The target is NTP pyrophosphohydrolase MazG putative catalytic core domain-containing protein.

Target sequence: MRHYELSIRPFRQVACDKEQALKPLEEAAEIYGAWQELIIHDGMTPDADARRAMLRDYVIDECVETIQAAVNMLAALTIEQGEIDMAIDRMDARNDMRGRF

Starting nanobody, numbered sequentially rather than by an antibody scheme: QVQLQESGGGLVQPGGSLRLSCAASGFTSSIRFMHWVRQAPGEGREWVSVIRWKGGQILYADSVKGRFTIARDNVKNTLYLLMDSLKSDDTAVYYCAARAGSFLTLKHYDHWGQGTQVTVSS

The predicted pose of the binder on its target:
């Protein structure tokens, strides 16, 4: 079973408002936009291998941006690390029960 | 809804340099990729370079690698092409093109400028 380790700092300025809450939705939609570029063969860029490598990086970047947006939302709730740890434990327990690990 | 205007073309001797600009206006926050594409007289369009607007990843056509540099200024919403070591083969109308998208419709749109003429001749 593979673990990925992430160390993400929240932005210095966050606010618990509508704009902050919308950011994860916006970034998640960009993941889908990046994925769509991968399945579109006909574009302006003729080198398929280089294009695929650039688009893979694009998908990775948008995934990381989405994680950043979620971390900023957590910070806007003035959350403590212990609360995050407990939320992860609850999520892991649910996924174990569902056979996802 | 994205509008593009190129500038900076002109006549230059072989070995010379030019800097092209492409000013973007309208819904520029929707721009995902910016391209330079050129068209020589009587020829089809030839892709030159691309930059990912937010991330800055760059690709070049083999014919221009090492001679041309694509750059952007996200504050001014301006794309650049710095052309060095120009050859007669580089003579063309140069267009900037934007690949834009919308998370509301999950669709992609291409927008094109009007072009700027580059002529490399002694």
């Amino acid at each position: 079973m593979r673990h990925y380790e992430l160390s993400i700092r929240p932005f210095r300025q966050v606010a618990c408002d509508k704009e902050q809450a919308l950011k994860p939705l916006e970034e998640a939609a960009e993941i889908y936009g990046a994925w769509q570029e991968l399945i579109i063969h006909d574009g302006m860029t003729p080198d398929a291998d280089a294009r695929r490598a650039m688009l893979r990086d694009y998908v990775i970047d948008e995934c990381v941006e989405t994680i950043q947006a979620a971390v900023n939302m957590l910070a806007a709730l003035t959350i403590e690390q212990g609360e995050i740890d407990m939320a992860i434990d609850r999520m892991d327990a649910r996924n174990d029960m569902r056979g996802r690990f | 809804q994205v509008q593009l205007q190129e500038s900076g073309g002109g006549l230059v001797q072989p070995g010379g340099s030019l800097r092209l600009s492409c000013a973007a206006s309208g819904f520029t926050s929707s721009i995902r990729f910016m391209h330079w594409v050129r068209q020589a007289p009587g020829e089809g369009r030839e892709w030159v370079s691309v930059i990912r607007w937010k991330g800055g990843q760059i690709l070049y056509a083999d014919s221009v690698k090492g001679r041309f540099t694509i750059a952007r200024d996200n504050v001014k919403n301006t794309l650049y092409l710095l052309m060095d070591s120009l050859k007669s083969d580089d003579t063309a109308v140069y267009y900037c093109a934007a690949r834009a998208g919308s998370f509301l419709t999950l669709k992609h749109y291409d927008h094109w400028g009007q072009g700027t003429q580059v002529t490399v001749s002694s």

All the structures and binding outcomes here are computed, not measured.

The first step is R52S, in the binder's CDR2, and the variant is predicted to bind about as strongly as the start. Arginine here lies against target Y58 and forms salt bridges with target D61 and E62. Serine is too short to do the same, but the variant has no reliable pose, so the contacts can't explain why the swap costs nothing. The starting design remains the running best.

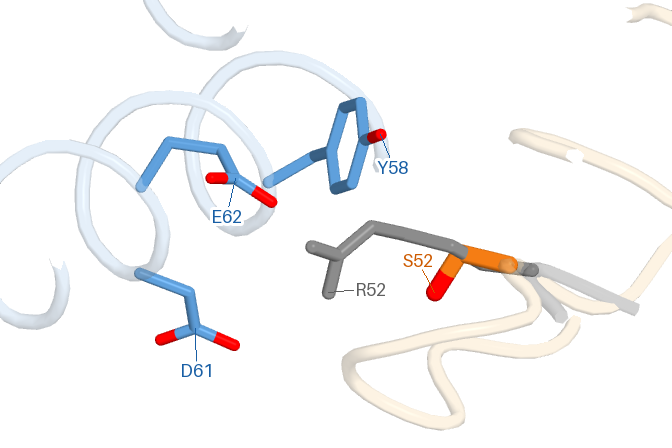
R52S near target Y58, D61 and E62, with the old side chain in gray, the new one in orange and the target's residues in blue. Throughout, dashed lines are the polar contacts of just the one model drawn; a bond that most other predictions lack is treated as absent in the text.

If I had to sum up the prediction for L59W in a word, it'd be worse. This CDR2 leucine rests on A50 and M54, a turn apart on a target helix. The tryptophan can't be placed with confidence, but my guess is that its large, rigid ring system is too much for a spot that suits leucine. L59 stays.

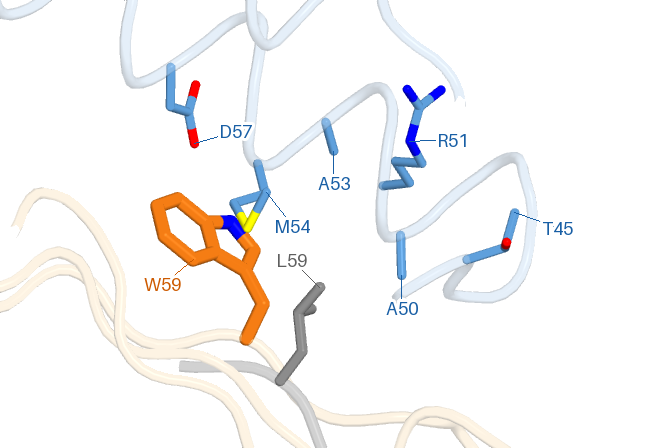
L59W, with target A50, R51, M54 and their neighbors.

With F103P, in CDR3, the model suggests the binder may well hold the target less avidly. The phenylalanine covers E26 and A29 on a target helix. Proline takes away that ring and restricts the loop's backbone, and either could be responsible, since the variant's pose is too uncertain to tell them apart. The mutation is dropped.

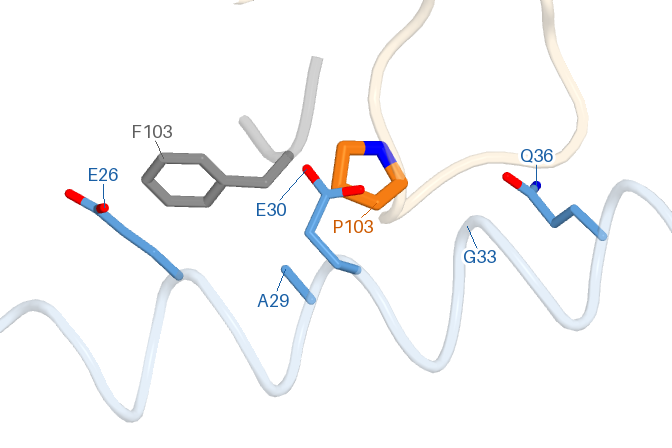
F103P laid onto the earlier design's pose, near target E26, A29, E30, G33 and Q36.

Grafting R32L onto the running best leaves its predicted grip on the target about the same. In CDR1, R32 forms a salt bridge with target E30, whereas leucine only grazes target Y58. Binder K54 picks up a salt bridge to E30 in this variant, which may make up for the lost arginine. With no gain, R32 stays.

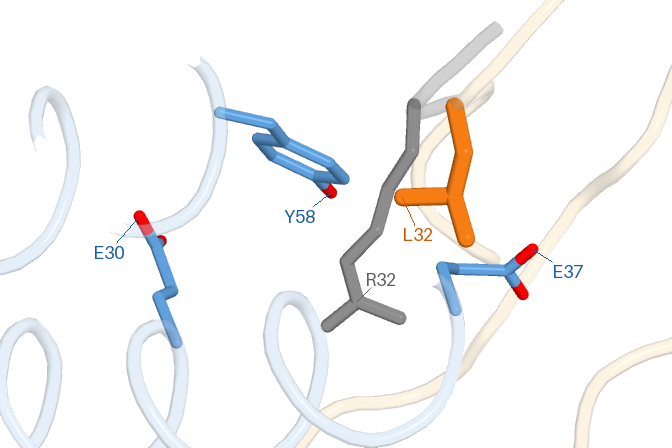
R32L beside target E30, E37 and Y58.

Per the model, R99Q probably does little to affinity. The CDR3 arginine pairs with target E37, and neutral glutamine can't form that salt bridge. This hints that the charge pair is dispensable, though there is no dependable structure to show what glutamine does instead. The running best is still the start.

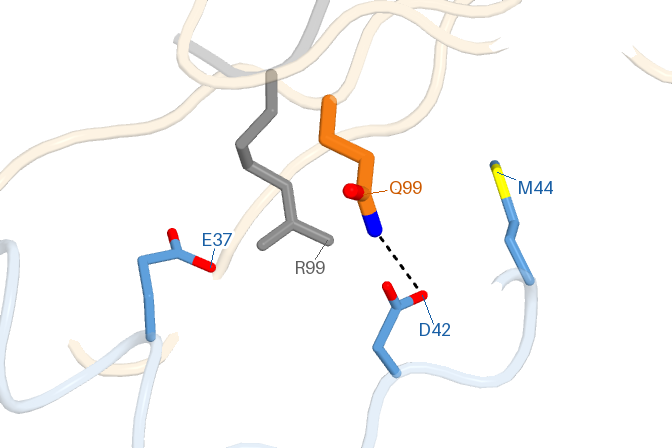
R99Q, with target E37, D42 and M44.

The predicted change in binding for R52Y is an increase. The binder gives up the arginine's salt bridges to target D61 and E62, and the tyrosine lies along the target helix against M54, D57, Y58 and D61, with a hydrogen bond to D61. Nearby, binder K54 takes over the pairing with target E62, and binder Q57 moves its hydrogen bond from target D61 to D57. In CDR1, R32 gains contact with target Y58, while F33 loses touch with target E37. I'd infer that tyrosine covers more of the helix while still giving D61 a polar partner. R52Y is carried forward.

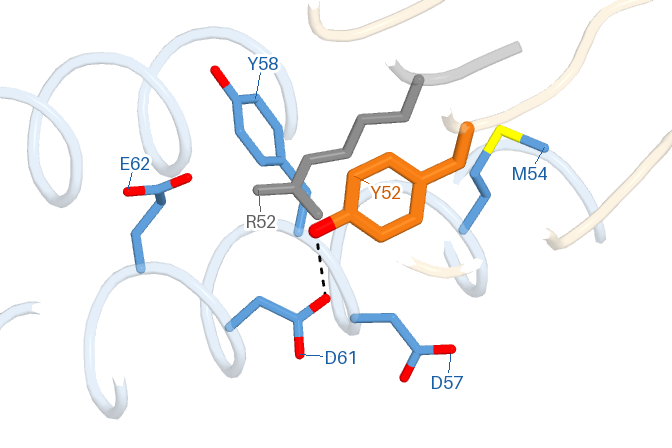
R52Y among target M54, D57, Y58, D61 and E62.

The Y52F variant is predicted to bind far less strongly than this new running best. Phenylalanine keeps the ring but lacks the hydroxyl, so its side chain can't hydrogen bond to target D61. The pose is unreliable, but a plausible reading is that a ring set against an acidic side chain needs a polar group to replace the water it displaces. Y52 is kept.

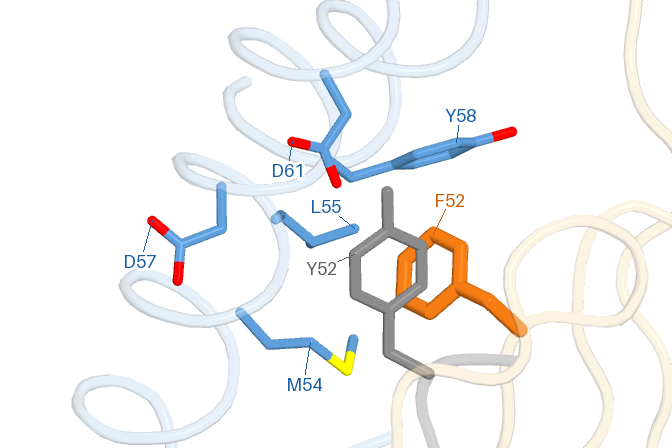
Y52F, with target M54, L55, D57, Y58 and D61.

In a word, the computed verdict on G101F is better. Glycine at this CDR3 position makes no lasting contact with the target. Phenylalanine reaches target A29, E30 and G33, and binder R32 now packs against E30 as well. Alanine and glycine leave a low patch on a helix surface, and the ring probably helps by filling it. The running best becomes R52Y/G101F.

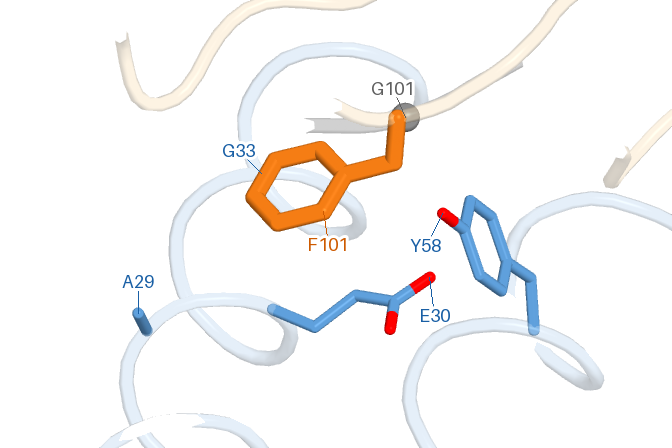
G101F near target A29, E30, G33 and Y58.

With R32K, the modelled binder may well hold the target just as before. Arginine lies against target E30 and Y58 and pairs with E30. Lysine keeps that salt bridge and the Y58 contact and also pairs with target E62, while binder V50 loses contact with target M54. Either positive side chain seems to suit this acidic area, and R32 stays.

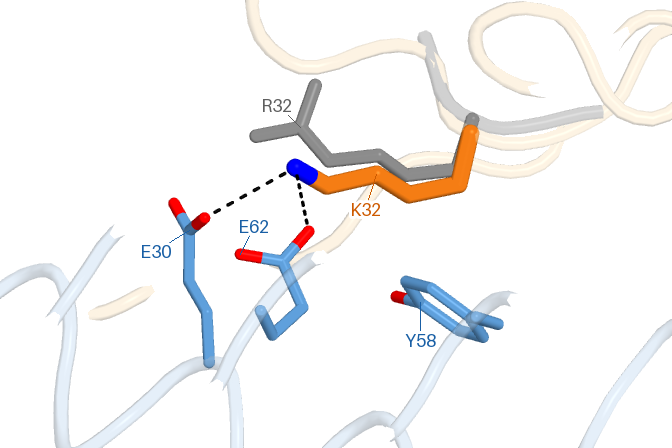
R32K, with target E30, Y58 and E62.

Adding D110F to the running best improves its predicted grip. The CDR3 aspartate only brushes M44, in a target loop, whereas phenylalanine settles against both D42 and M44 there. Binder F33 also gains contact with target R51, and binder F101 loses target A29. Aromatic rings pack well on methionine, and removing a negative charge near D42 may help too, though this step can't separate those effects. The running best is now R52Y/G101F/D110F.

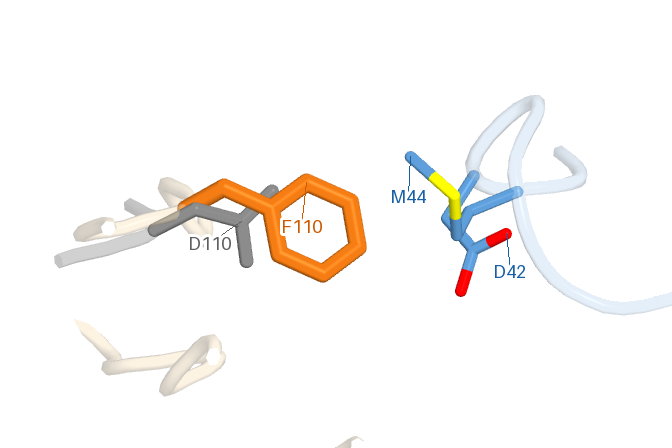
D110F beside target D42 and M44.

According to the model, the reversion Y52R probably lowers affinity. Arginine touches target Y58 and D61 and forms a salt bridge with D61, but it misses the tyrosine's contacts with target M54 and D57. Binder K54 loses its pairing with target E62, and binder R32 and F33 lose packing on target E30 and R51, respectively. New contacts from binder Q57 to target M54, and from binder F101 and F103 to target A29, apparently don't compensate. Tyrosine is thus preferred over arginine in this background too, and it stays.

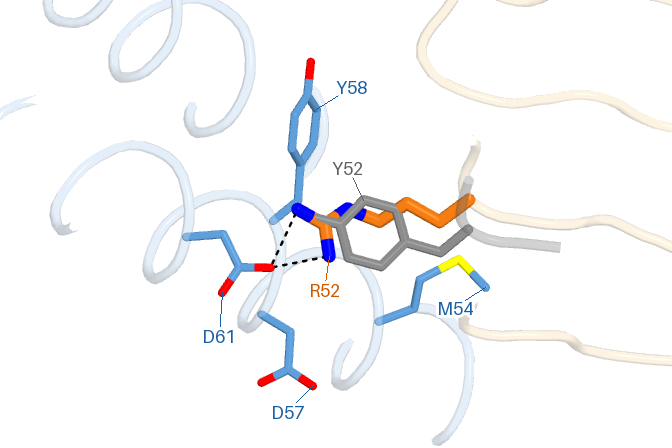
Y52R, with target M54, D57, Y58 and D61.

For F33T, the computed effect on binding is a large decrease. F33, in CDR1, sits against target R51, M54, L55 and Y58, a largely hydrophobic stretch of helix face. The model gives no trustworthy placement for the variant, but small, partly polar threonine is unlikely to cover the same surface. F33 is retained.

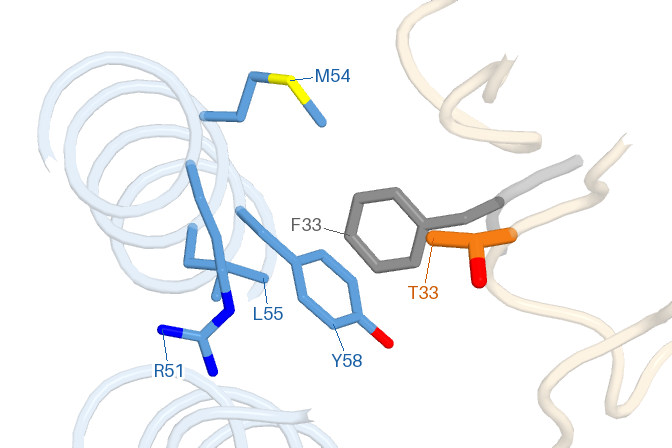
F33T near target R51, M54, L55 and Y58.

The L59F variant is expected to bind less strongly. In the running best, binder L59 touches target A50, R51 and M54, and phenylalanine keeps A50 and M54 but loses R51. Together with the tryptophan result, this suggests that hydrophobicity alone isn't enough and that a branched side chain fits here better than a flat ring. Leucine stays.

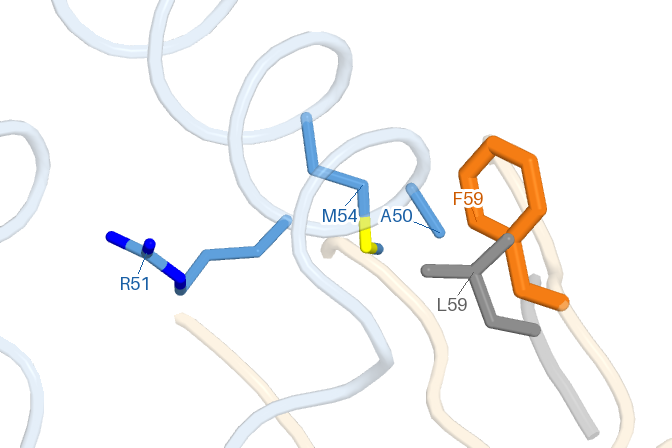
L59F beside target A50, R51 and M54.

My short summary of the prediction for F101K would be much worse. The binder's phenylalanine rests on target E30 and G33. Lysine still touches E30 and adds a salt bridge to target E27, but it leaves G33. Binder R32 also loses its packing on E30, and binder H108 loses both its hydrogen bond and its packing with target Y58. A surface charge pair seems a poor trade for nonpolar cover and those neighboring contacts, so F101 is kept.

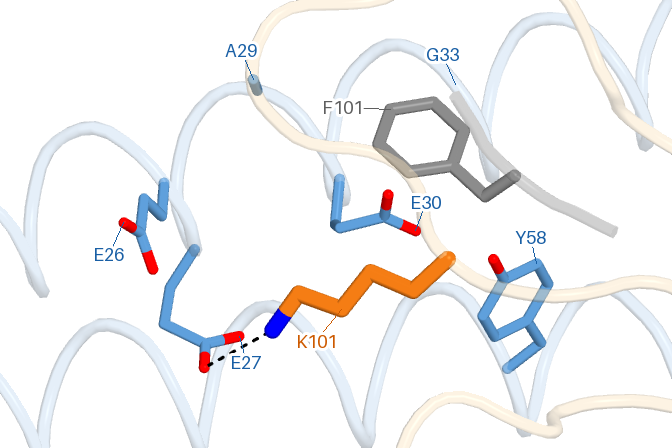
F101K, with target E27, E30, G33, Y58 and their neighbors.

With F33D, the binder may well bind far less avidly, going by the model. The ring's packing on target R51, M54, L55 and Y58 gives way to a negative charge close to target E37. CDR2 is disturbed too: Y52 loses its contact with target Y58 and its hydrogen bond to target D61, and V50 comes off target M54. The same loop makes new contacts with target M54, L55 and Y58, without rescuing the result. Repulsion probably contributes, but since neutral threonine also fares badly, losing the ring is the likelier common cause. The mutation is discarded.

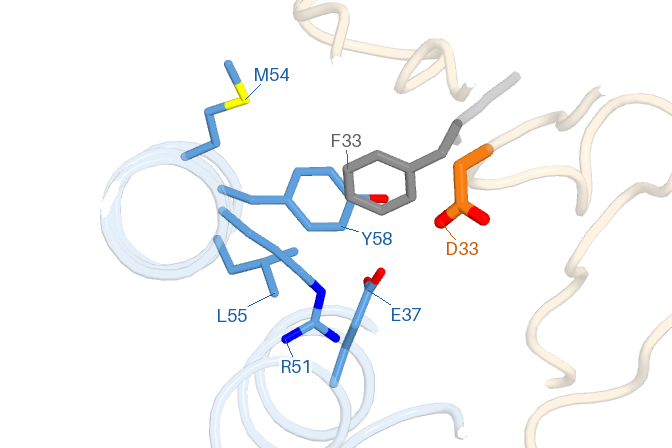
F33D among target E37, R51, M54, L55 and Y58.

Putting F101M into the running best leaves its modelled grip essentially unchanged. Methionine keeps the contact with target E30 but not G33. Binder R32 trades its packing on E30 for a hydrogen bond to target Y58, and binder L106 gains contact with target A29 and a backbone hydrogen bond to target Q36. So losing G33 can't by itself explain the lysine result, and a sizable nonpolar side chain seems to be what counts. F101 stays.

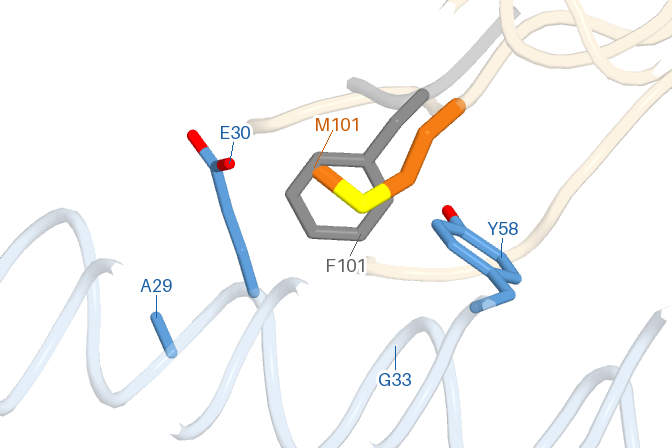
F101M near target A29, E30, G33 and Y58.

Per the model, R32I probably weakens affinity. Isoleucine still touches target Y58 but gives up the salt bridge and packing with target E30. Binder F110 also loses target D42, while binder F101 regains target A29. Leucine is tolerated here in the starting design, where binder K54 steps in at E30. No such replacement appears now, perhaps because K54 is paired with target E62, although isoleucine's different shape could also matter. R32 is kept.

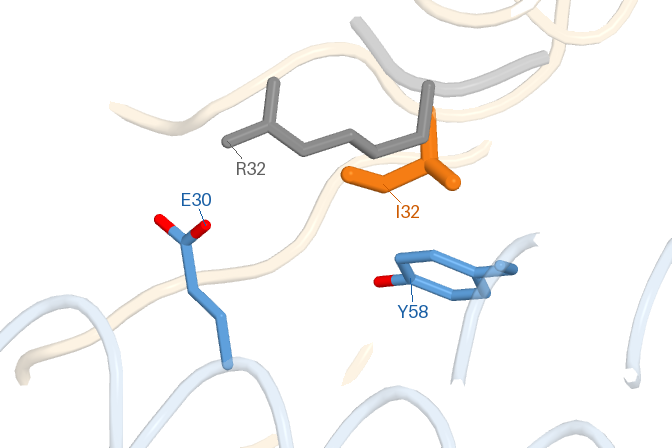
R32I beside target E30 and Y58.

The modelled change in binding for L59Y is a decrease. Of the leucine's partners on the target, A50, R51 and M54, tyrosine keeps only M54, and binder F33 loses its contact with R51 too. Tryptophan, phenylalanine and tyrosine all fall short here, which supports the idea that the site suits a smaller aliphatic side chain. L59 stays.

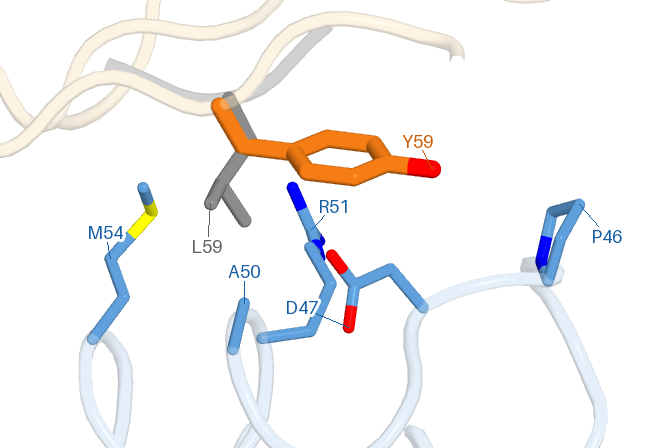
L59Y, with target P46, D47, A50, R51 and M54.

The F110Y variant is predicted to bind about as strongly as the running best. Tyrosine preserves the packing on target D42 and M44 and adds a hydrogen bond to D42, while binder F103 gains contact with target A29. The ring seems to do the useful work, and the new hydrogen bond may merely replace one with water. The mutation isn't carried forward.

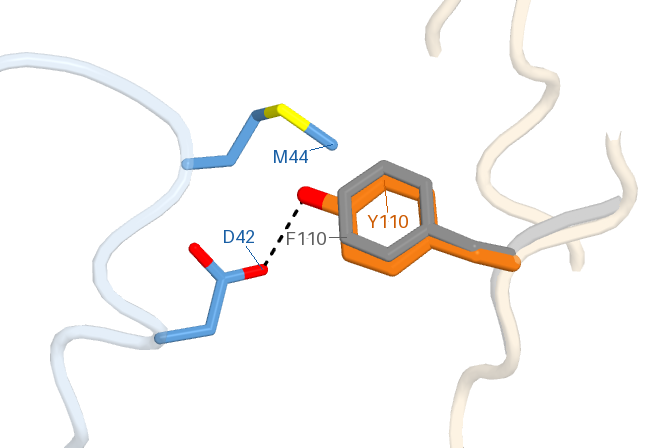
F110Y beside target D42 and M44.

The best design overall is R52Y/G101F/D110F, which is predicted to bind far better than the start.

Its sequence: QVQLQESGGGLVQPGGSLRLSCAASGFTSSIRFMHWVRQAPGEGREWVSVIYWKGGQILYADSVKGRFTIARDNVKNTLYLLMDSLKSDDTAVYYCAARAFSFLTLKHYFHWGQGTQVTVSS

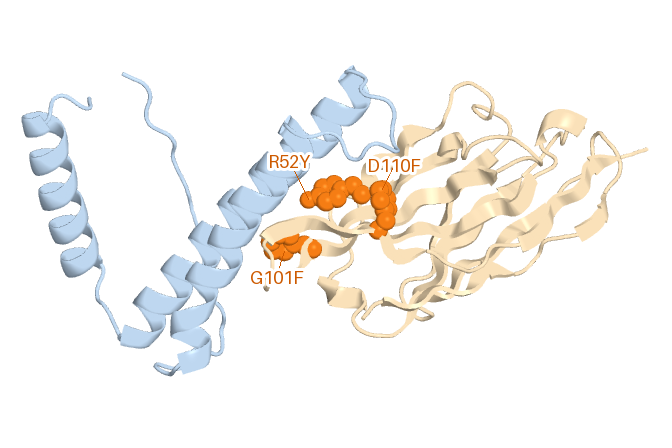
The whole final complex, with the target in pale blue, the binder in pale orange and the side chains that differ from the start as orange spheres.

What the predictions favor against this target is broad nonpolar and aromatic packing, supported by well-placed polar groups. On the target helix running through M54 and Y58, that means phenylalanine at binder position 33, leucine at 59 and tyrosine at 52, with its hydroxyl available to target D61. On the target helix around E30, they favor a large nonpolar residue at binder position 101, either phenylalanine or methionine, and phenylalanine over proline at 103. Arginine or lysine at binder position 32 supplies a partner for target E30. At the target's D42 and M44 loop, they favor an aromatic ring at binder position 110, where phenylalanine and tyrosine do about equally well.

The largest predicted penalties come from putting threonine or aspartate at binder position 33, removing the hydroxyl of Y52, or placing lysine at 101. Aromatic rings at 59, proline at 103 and isoleucine at 32 are also worth avoiding. Although the site is rich in acidic residues, salt bridges alone are a poor guide to predicted affinity: the starting binder tolerates losing those of R32, R52 or R99 individually, and the one gained by K101 comes with a much worse result.